Substitutions in a minibinder against phosphate acetyltransferase

The starting design is a 93-residue helical minibinder: SLNAKLLRWVEIFQKLLAIIKERLKDDEHNVKIIEELMKVAEEQKKTNGDIKDLIDKMEAFVQRDDPNMDDHLVVAIYNFKMALIALKKEMDQ

Its target is phosphate acetyltransferase: MITIAVANGSRSEMLEFVTRAHEKYSNEIKFIVFDTKQNIDSNNLWTYIQCETEKEMIHEAVKSVASNQAQILVKGIVSTHVLLKEVLREEHDLKKQGVLSHAALINLPQLNRPLLLADAGMNIEPSKEVLTGIIDNTVEVAFKIGLENPKVALLSAAENYNPKMPSSVMAKEVTDYYSNNKTAIIHGPISFDLALSKEAVAHKGFSGPIEGDADVIIVPNIDVGNALYKALVLFGGAITGGTIVGTKVPIVLTSRSDAIESKLYSLEFAIKQIKK

Folding the sequences together gives this model.
Amino acid sequence: MITIAVANGSRSEMLEFVTRAHEKYSNEIKFIVFDTKQNIDSNNLWTYIQCETEKEMIHEAVKSVASNQAQILVKGIVSTHVLLKEVLREEHDLKKQGVLSHAALINLPQLNRPLLLADAGMNIEPSKEVLTGIIDNTVEVAFKIGLENPKVALLSAAENYNPKMPSSVMAKEVTDYYSNNKTAIIHGPISFDLALSKEAVAHKGFSGPIEGDADVIIVPNIDVGNALYKALVLFGGAITGGTIVGTKVPIVLTSRSDAIESKLYSLEFAIKQIKK
Amino acid sequence: SLNAKLLRWVEIFQKLLAIIKERLKDDEHNVKIIEELMKVAEEQKKTNGDIKDLIDKMEAFVQRDDPNMDDHLVVAIYNFKMALIALKKEMDQ
């Protein structure tokens, strides 16, 4: 039984999400919905906790995951900053040693394995030091979802090192930083096609530690990650979900513009991080 | 050197703040916060101040009771703080 806390969850779009999640997971999951309104009651799908203020509602939702009453936190209709500020309070002890980052789980029709993408949502222009933190978070997530030796592609425009291209330089430096790592294959620069397409690898006669079999794509900045994410959804047929990573519990961010399928896939991704 | 690493991280943070400022240029509230952070970073460079004091200042920004603070800015401050903590741990060895 996994318990999911939903901050500001009593609006119809969030209750639809909760209802649809129960249709998929049945008795494997349980919800605690936090809000300030007197518009719903507890039922067999959720426990409703009405709070007096938004601040109290956020505090109680975060406290529920800090005390292990819930194992996943979902941001409903509340600003991400306000939720994150509460999560980061010392009293909750939800922080890890590294950075905060965003990880996306991508279901592409052309792949028979999970694909992780980071960071398309939180880190605008990571330094090498922040990028290693993003990689560490994402590799840990890869282990939690069942990968044993994930292949981590450090994306640039091309696979050949170009000292005039900042993303190529960073990828090479980060590759060297991980040269003694035995638990994951972390390598770049590499182009997207060579990271994910065995056909492209064969066509180019390419050889390297990653030959069309990347499990994780690490982008050099948010613009590349965001453009790639949207292209995969709009034109690649991908279903995507994401969580904040680098905290002790996964945090699902939702927005009013997110498709219900994306919200559900984000929850699936978070559940996978908790199981086993 | 470790002092050279600190200077480099402060300079990286300044570059990141400039990028965020341009993205948020119509958001007067967050621009003011970014300008406060830029002054802290510049003072650190000029005075070669104690890394612990810089960490404490970053924590104060993260814990600020400000519901209008930009999400990416909060993450940038937090991740910079964590980099400083890691460096300080290396310095103390």
């Amino acid at each position: 039984m996994i318990t999911i806390a939903v901050a500001n969850g009593s609006r119809s779009e969030m209750l639809e999400f909760v209802t649809r999640a129960h249709e998929k997971y049945s008795n494997e999951i349980k919800f605690i919905v936090f809000d300030t309104k007197q518009n719903i009651d507890s039922n067999n799908l959720w426990t409703y906790i009405q709070c007096e203020t938004e601040k109290e509602m956020i505090h109680e939702a975060v406290k529920s995951v800090a005390s292990n009453q819930a194992q996943i936190l979902v941001k409903g209709i509340v600003s991400t900053h306000v939720l994150l500020k509460e999560v980061l309070r010392e009293e909750h002890d939800l922080k890890k040693q590294g950075v905060l980052s965003h990880a996306a789980l991508i279901n592409l029709p052309q792949l028979n394995r999970p694909l992780l993408l980071a960071d398309a949502g939180m880190n605008i222009e990571p330094s090498k030091e922040v990028l290693t933190g993003i990689i560490d978070n994402t590799v840990e997530v890869a282990f939690k979802i069942g990968l044993e030796n994930p292949k981590v592609a450090l994306l640039s425009a091309a696979e050949n090192y170009n000292p005039k291209m900042p993303s190529s330089v960073m990828a090479k430096e980060v590759t060297d930083y991980y040269s003694n790592n035995k638990t994951a294959i972390i390598h770049g620069p590499i182009s997207f096609d060579l990271a994910l397409s065995k056909e492209a690898v064969a066509h180019k006669g390419f050889s390297g530690p990653i030959e069309g079999d990347a499990d994780v794509i690490i982008v050099p900045n948010i613009d590349v990650g965001n453009a790639l994410y949207k292209a995969l959804v709009l034109f690649g047929g991908a279903i995507t979900g994401g969580t904040i990573v680098g905290t002790k519990v996964p945090i699902v961010l939702t927005s009013r513009s997110d498709a219900i399928e994306s919200k559900l896939y984000s929850l699936e991704f978070a559940i996978k991080q908790i199981k086993k | 050197s470790l002092n050279a690493k600190l200077l480099r991280w402060v300079e990286i943070f300044q570059k990141l703040l400039a990028i965020i400022k341009e993205r948020l240029k119509d958001d007067e509230h967050n621009v003011k916060i970014i300008e406060e952070l830029m002054k802290v970073a510049e003072e650190q460079k000029k005075t070669n101040g104690d890394i612990k004091d810089l960490i404490d200042k970053m924590e104060a920004f993260v814990q600020r009771d400000d519901p209008n603070m930009d999400d990416h800015l909060v993450v940038a401050i937090y991740n910079f703080k964590m980099a400083l903590i890691a460096l300080k741990k290396e310095m103390d060895q």

All structures and outcomes here are computed predictions, untested by experiment. Target residues are labelled as such, and all others belong to the binder.

Helix 4 forms most of the interface, with H72, V75, Y78, N79 and M82 lying against the target loops around L100 and M122. Helix 1 runs along target I124 to E129, and the loop before helix 4 meets target H81 and K85. Each trial is compared with the parent sequence, the best design so far.

Trial 1. N3Q+K46R alters residues in helices 1 and 2 that have no lasting contact with the target. Once the pair is introduced, the predicted interaction persists essentially unaltered. Neither new side chain engages the target, which probably explains why. The parent sequence stays.

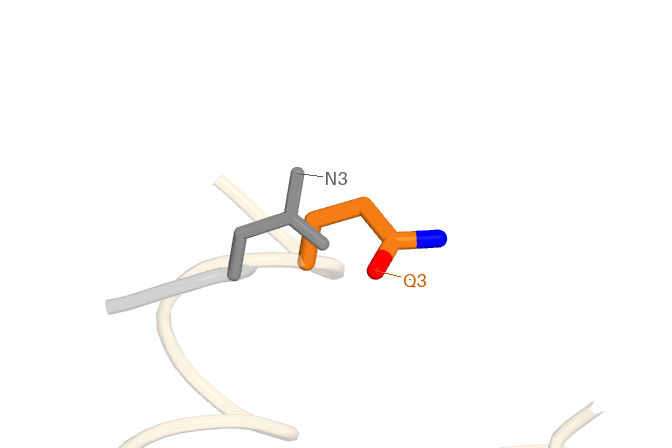
N3Q, with the old side chain gray and the new one orange; target residues, otherwise blue, are too distant to appear. Only one of the repeated predictions is pictured each time, with dashes for its possible hydrogen bonds; the discussion ignores those that don't recur across predictions.

Trial 2. R8K replaces a helix 1 arginine that lacks a consistent target partner. Predicted binding moves in neither direction, and R8 is kept. K8 forms a salt bridge with target E129, while Q63 loses its hydrogen bond to the backbone of target L88. These changes may offset each other, or both may be minor.

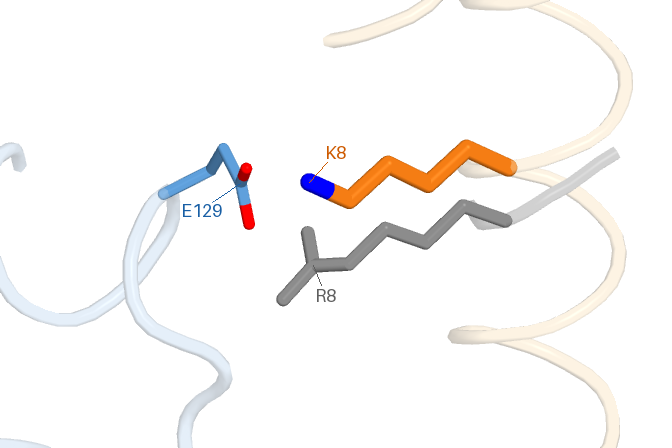
R8K beside target E129.

Trial 3. R23P+N79E changes helices 1 and 4. R23 rests on target I124 and pairs with target D223. N79 touches target V99 and hydrogen-bonds to target N123 and the backbone of target L100. The expected effect on affinity is severely detrimental, and the pair is dropped. The variant has no reliable placement on the target. Proline may disrupt the helix, and glutamate lacks asparagine's hydrogen-bond donor, but their effects cannot be separated.

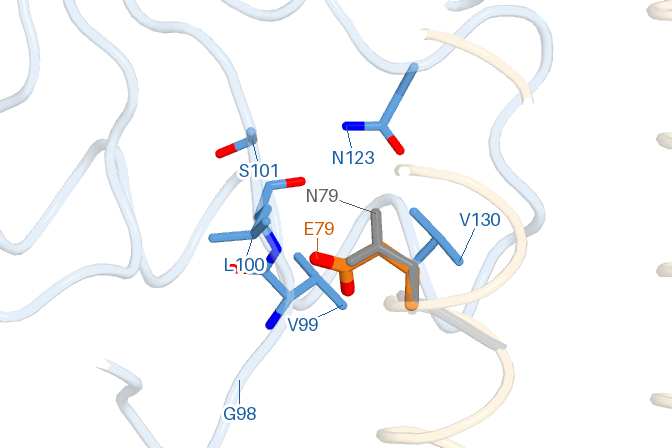
N79E overlaid on the parent's pose, among target V99, L100, N123 and V130.

Trial 4. W9I+M69F replaces a helix 1 tryptophan that touches and hydrogen-bonds to target E129, and a loop methionine lying against target H81. The modelled hold on the target is tighter, making this the parent sequence. I9 has no stable contact, while F69 stays against target H81 and adds a backbone hydrogen bond to it. L16 gains contact with target E125, and R64 loses its backbone bond to target K85. An aromatic ring may seat the loop better against histidine, though either substitution could supply the gain.

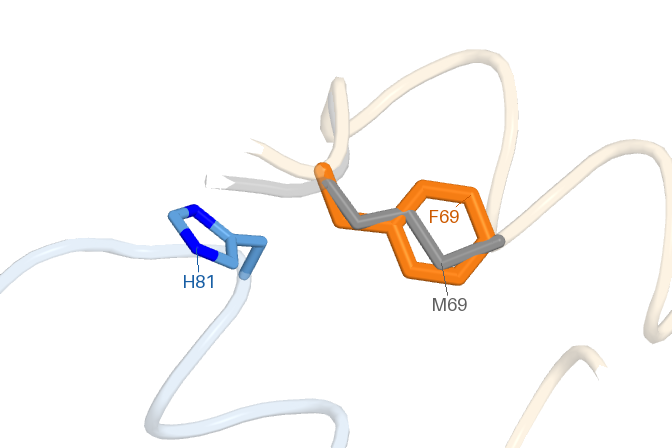
M69F beside target H81.

Trial 5. E59F changes a helix 3 glutamate with no persistent target contact in this parent. My reading of the prediction is that it greatly weakens binding, so E59 stays. F59 also lacks a partner, yet the binder shifts. I12, L16 and I19 lose contacts with target S127 and E125, K57 meets target E125 and P126, and D50 approaches the like charge of target E129. Local contacts do not explain the shift.

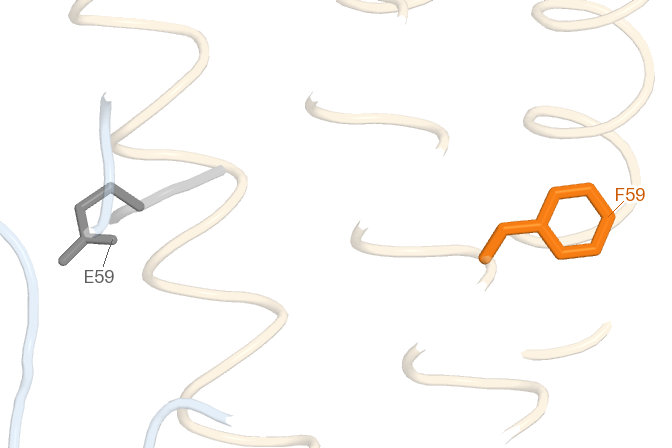
E59F, with the parent overlaid on the variant's pose and no target residue near enough to draw.

Trial 6. D65W replaces a loop aspartate that forms a salt bridge with target K85. Once it is introduced, the predicted interaction weakens sharply, and D65 is retained. No dependable bound arrangement emerges. Besides removing the charge, the bulky tryptophan may disturb the shape of the loop.

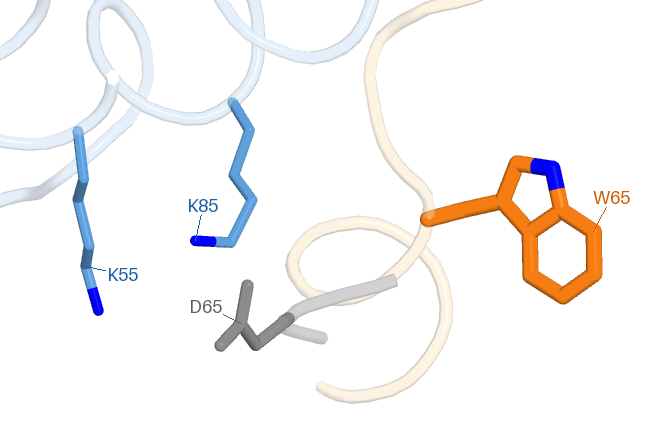
D65W overlaid on the parent's pose, near target K55 and K85.

Trial 7. F69M+H72Y alters the loop contact with target H81 and a helix 4 histidine that lies against target M122 and I124 and hydrogen-bonds to the backbone of target G121. The direction of predicted binding is steeply downward, and the parent sequence stands. M69 has no settled contact, Y72 meets target S255 instead, and D65 and D66 lose their bonds to target K85 and H81. Since methionine touches target H81 in the starting design, poor fit of the larger tyrosine seems plausible, although it is not tested alone.

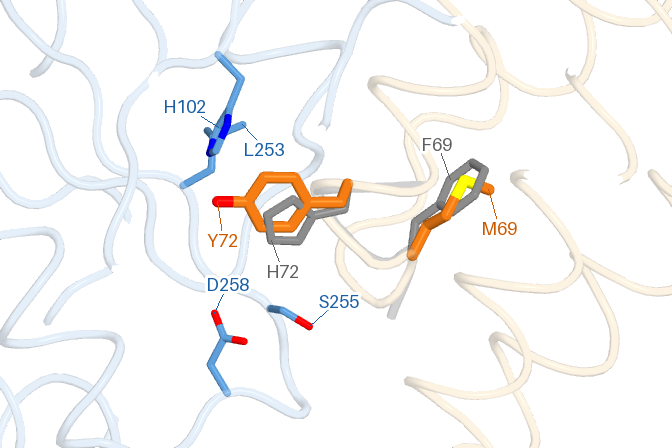
H72Y and F69M, with the parent overlaid on the variant's pose, showing target H102, L253, S255 and D258.

Trial 8. D66L+F69R changes two loop residues whose backbones hydrogen-bond to target H81, which F69 also leans on. The computed hold is looser, and neither is kept. R69 preserves the contacts of F69, but L66 loses its bond and only grazes target K85. D71 also gives up a hydrogen bond to target H81. Losing either the aspartate or the aromatic ring may unsettle the loop.

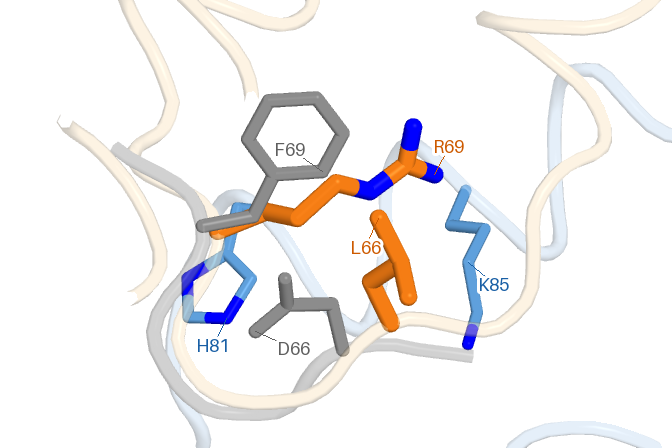
F69R and D66L beside target H81 and K85.

Trial 9. V62L enlarges a helix 3 residue that brushes target K85 and L88. I expect it to leave binding about unchanged, and V62 stays. L62 only skims target K85. Nearby contacts rearrange: Q63 and R64 gain hydrogen bonds to target R89 and K85 respectively, while the losses include the D65 salt bridge. That bridge alone therefore seems unlikely to explain trial 6.

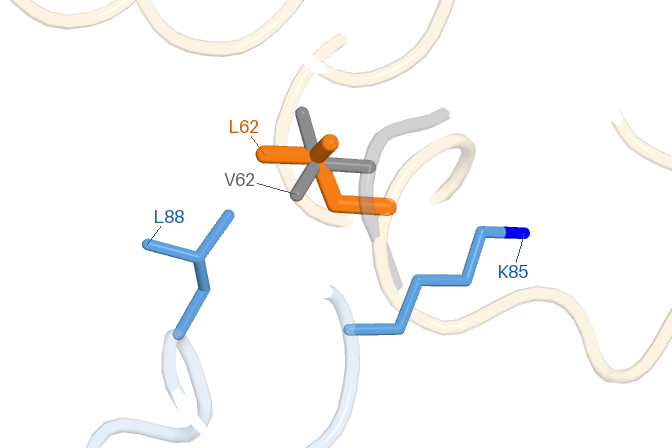
V62L beside target K85 and L88.

Trial 10. I12D puts an acid in place of a helix 1 isoleucine resting on target S127. The predicted effect on affinity is beneficial, and the variant becomes the parent sequence. D12 keeps that contact despite sitting near the like charge of target E129. I9 now reaches target E129, N79 meets target V130, and R64 regains its backbone bond to target K85. A smaller, polar side chain may suit the serine and let the binder settle closer.

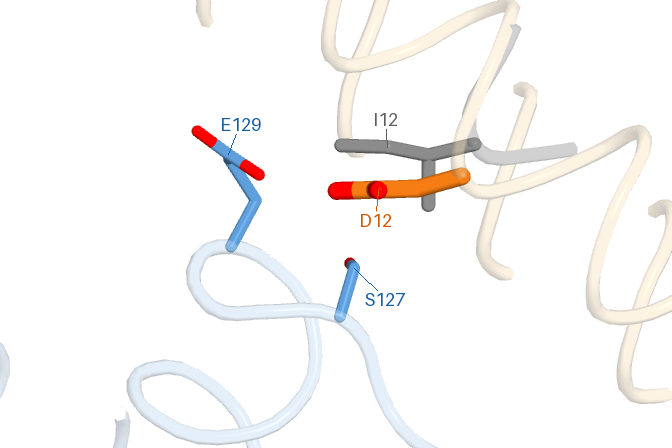
I12D beside target S127 and E129.

Trial 11. I20A+D71R changes a helix 1 contact with target I124 and a helix 4 aspartate that lies against target T80 and H81, hydrogen-bonding to the latter. With both introduced, the modelled interaction remains much the same, and neither is carried forward. A20 loses contact, and R71 keeps the packing without the hydrogen bonds. The lost contacts appear dispensable, unless the substitutions compensate for each other.

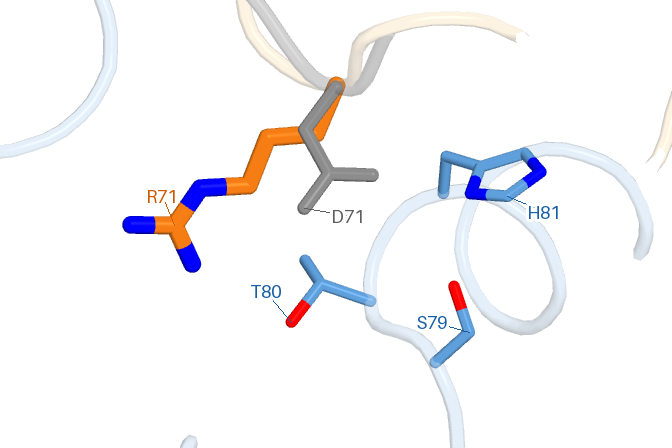
D71R beside target S79, T80 and H81.

Trial 12. L16D replaces a helix 1 leucine nestled against target I124 and E125. Predicted binding heads sharply downward, so L16 remains. D16 scarcely reaches target E125, and I9, I20 and N79 lose contacts with target E129, I124 and V130 respectively. The likely cause is trading nonpolar packing for a negative charge beside a glutamate.

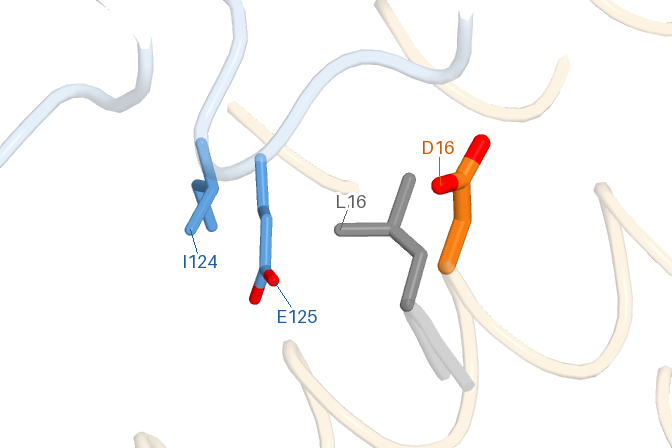
L16D beside target I124 and E125.

Trial 13. I20Y+D71Q alters the isoleucine on target I124 and the aspartate hydrogen-bonded to target H81. The predicted hold loosens, and the pair is dropped. Y20 still touches target I124, Q71 packs without hydrogen bonds, and V62 and Q63 gain contacts around target L88. Because trial 11 tolerates losing those bonds, tyrosine's bulk is the likelier cause, though it is not isolated.

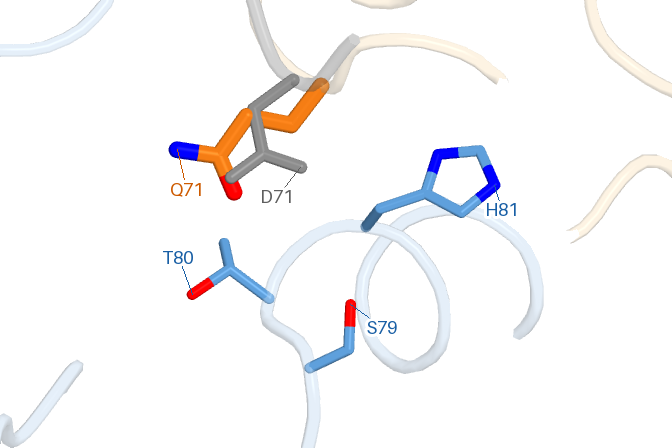
D71Q beside target S79, T80 and H81.

Trial 14. E28P changes a helix 2 residue without a regular target contact. My guess from the prediction is that binding stays about the same, and E28 is kept. R64 loses its backbone bond to target K85, but P28 lies away from the interface, which may be why it is tolerated.

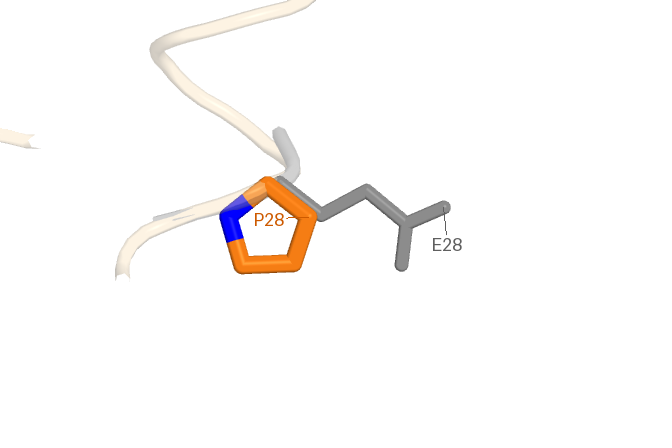
E28P, with no target residue near enough to draw.

Trial 15. D71N neutralizes the aspartate that touches target T80 and hydrogen-bonds to target H81. No appreciable effect on affinity is expected, and the parent sequence stays. N71 touches both residues without hydrogen bonds, suggesting that neither those bonds nor the charge is essential.

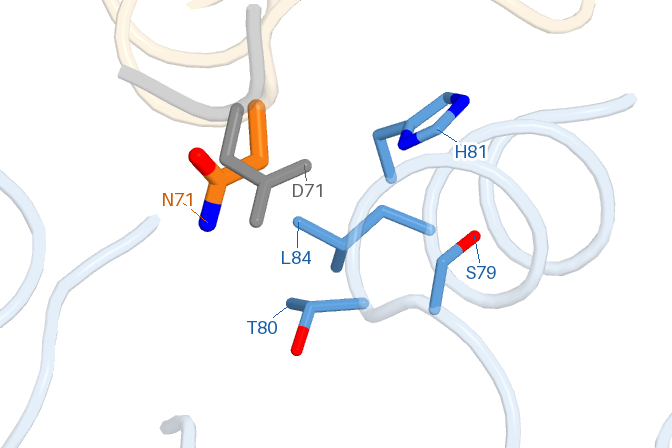
D71N beside target S79, T80, H81 and L84.

Trial 16. N68D adds a charge to a loop residue in glancing contact with target H81. Once it is introduced, the computed interaction holds about level, and N68 is retained. D68 remains peripheral. R8 loses a salt bridge it makes with target E129 in this parent, which suggests, as in trial 2, that this pairing matters little.

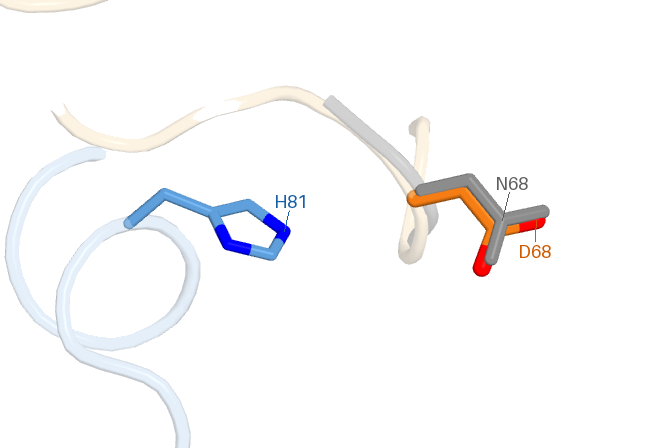
N68D beside target H81.

The best-ranked design carries W9I+I12D+M69F and is predicted to bind far better than the start, with a confidently modelled interface: SLNAKLLRIVEDFQKLLAIIKERLKDDEHNVKIIEELMKVAEEQKKTNGDIKDLIDKMEAFVQRDDPNFDDHLVVAIYNFKMALIALKKEMDQ

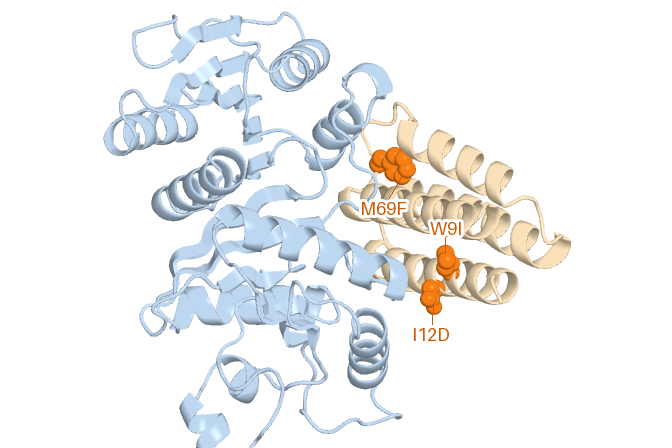
The final complex, with the target pale blue, the binder pale orange and side chains that differ from the start as orange spheres.

The predictions favor a helix 4 that keeps H72 and N79 as hydrogen-bond partners for the target backbone at G121 and L100, although both are changed only in pairs. V75, Y78 and M82 supply packing but are never varied. On helix 1, they favor nonpolar L16 against target I124 and E125, and aspartate over isoleucine at position 12, with R23 still paired to target D223. In the loop facing target H81 and K85, the favored combination is small, acidic D65 and D66 with aromatic F69, while nearby position 71 tolerates a neutral amide. The changes to avoid are an acid at 16 and large aromatics at 59 or 65. Paired substitutions also caution against tyrosine at 20 or 72, proline at 23, glutamate at 79, and leucine at 66 with arginine at 69.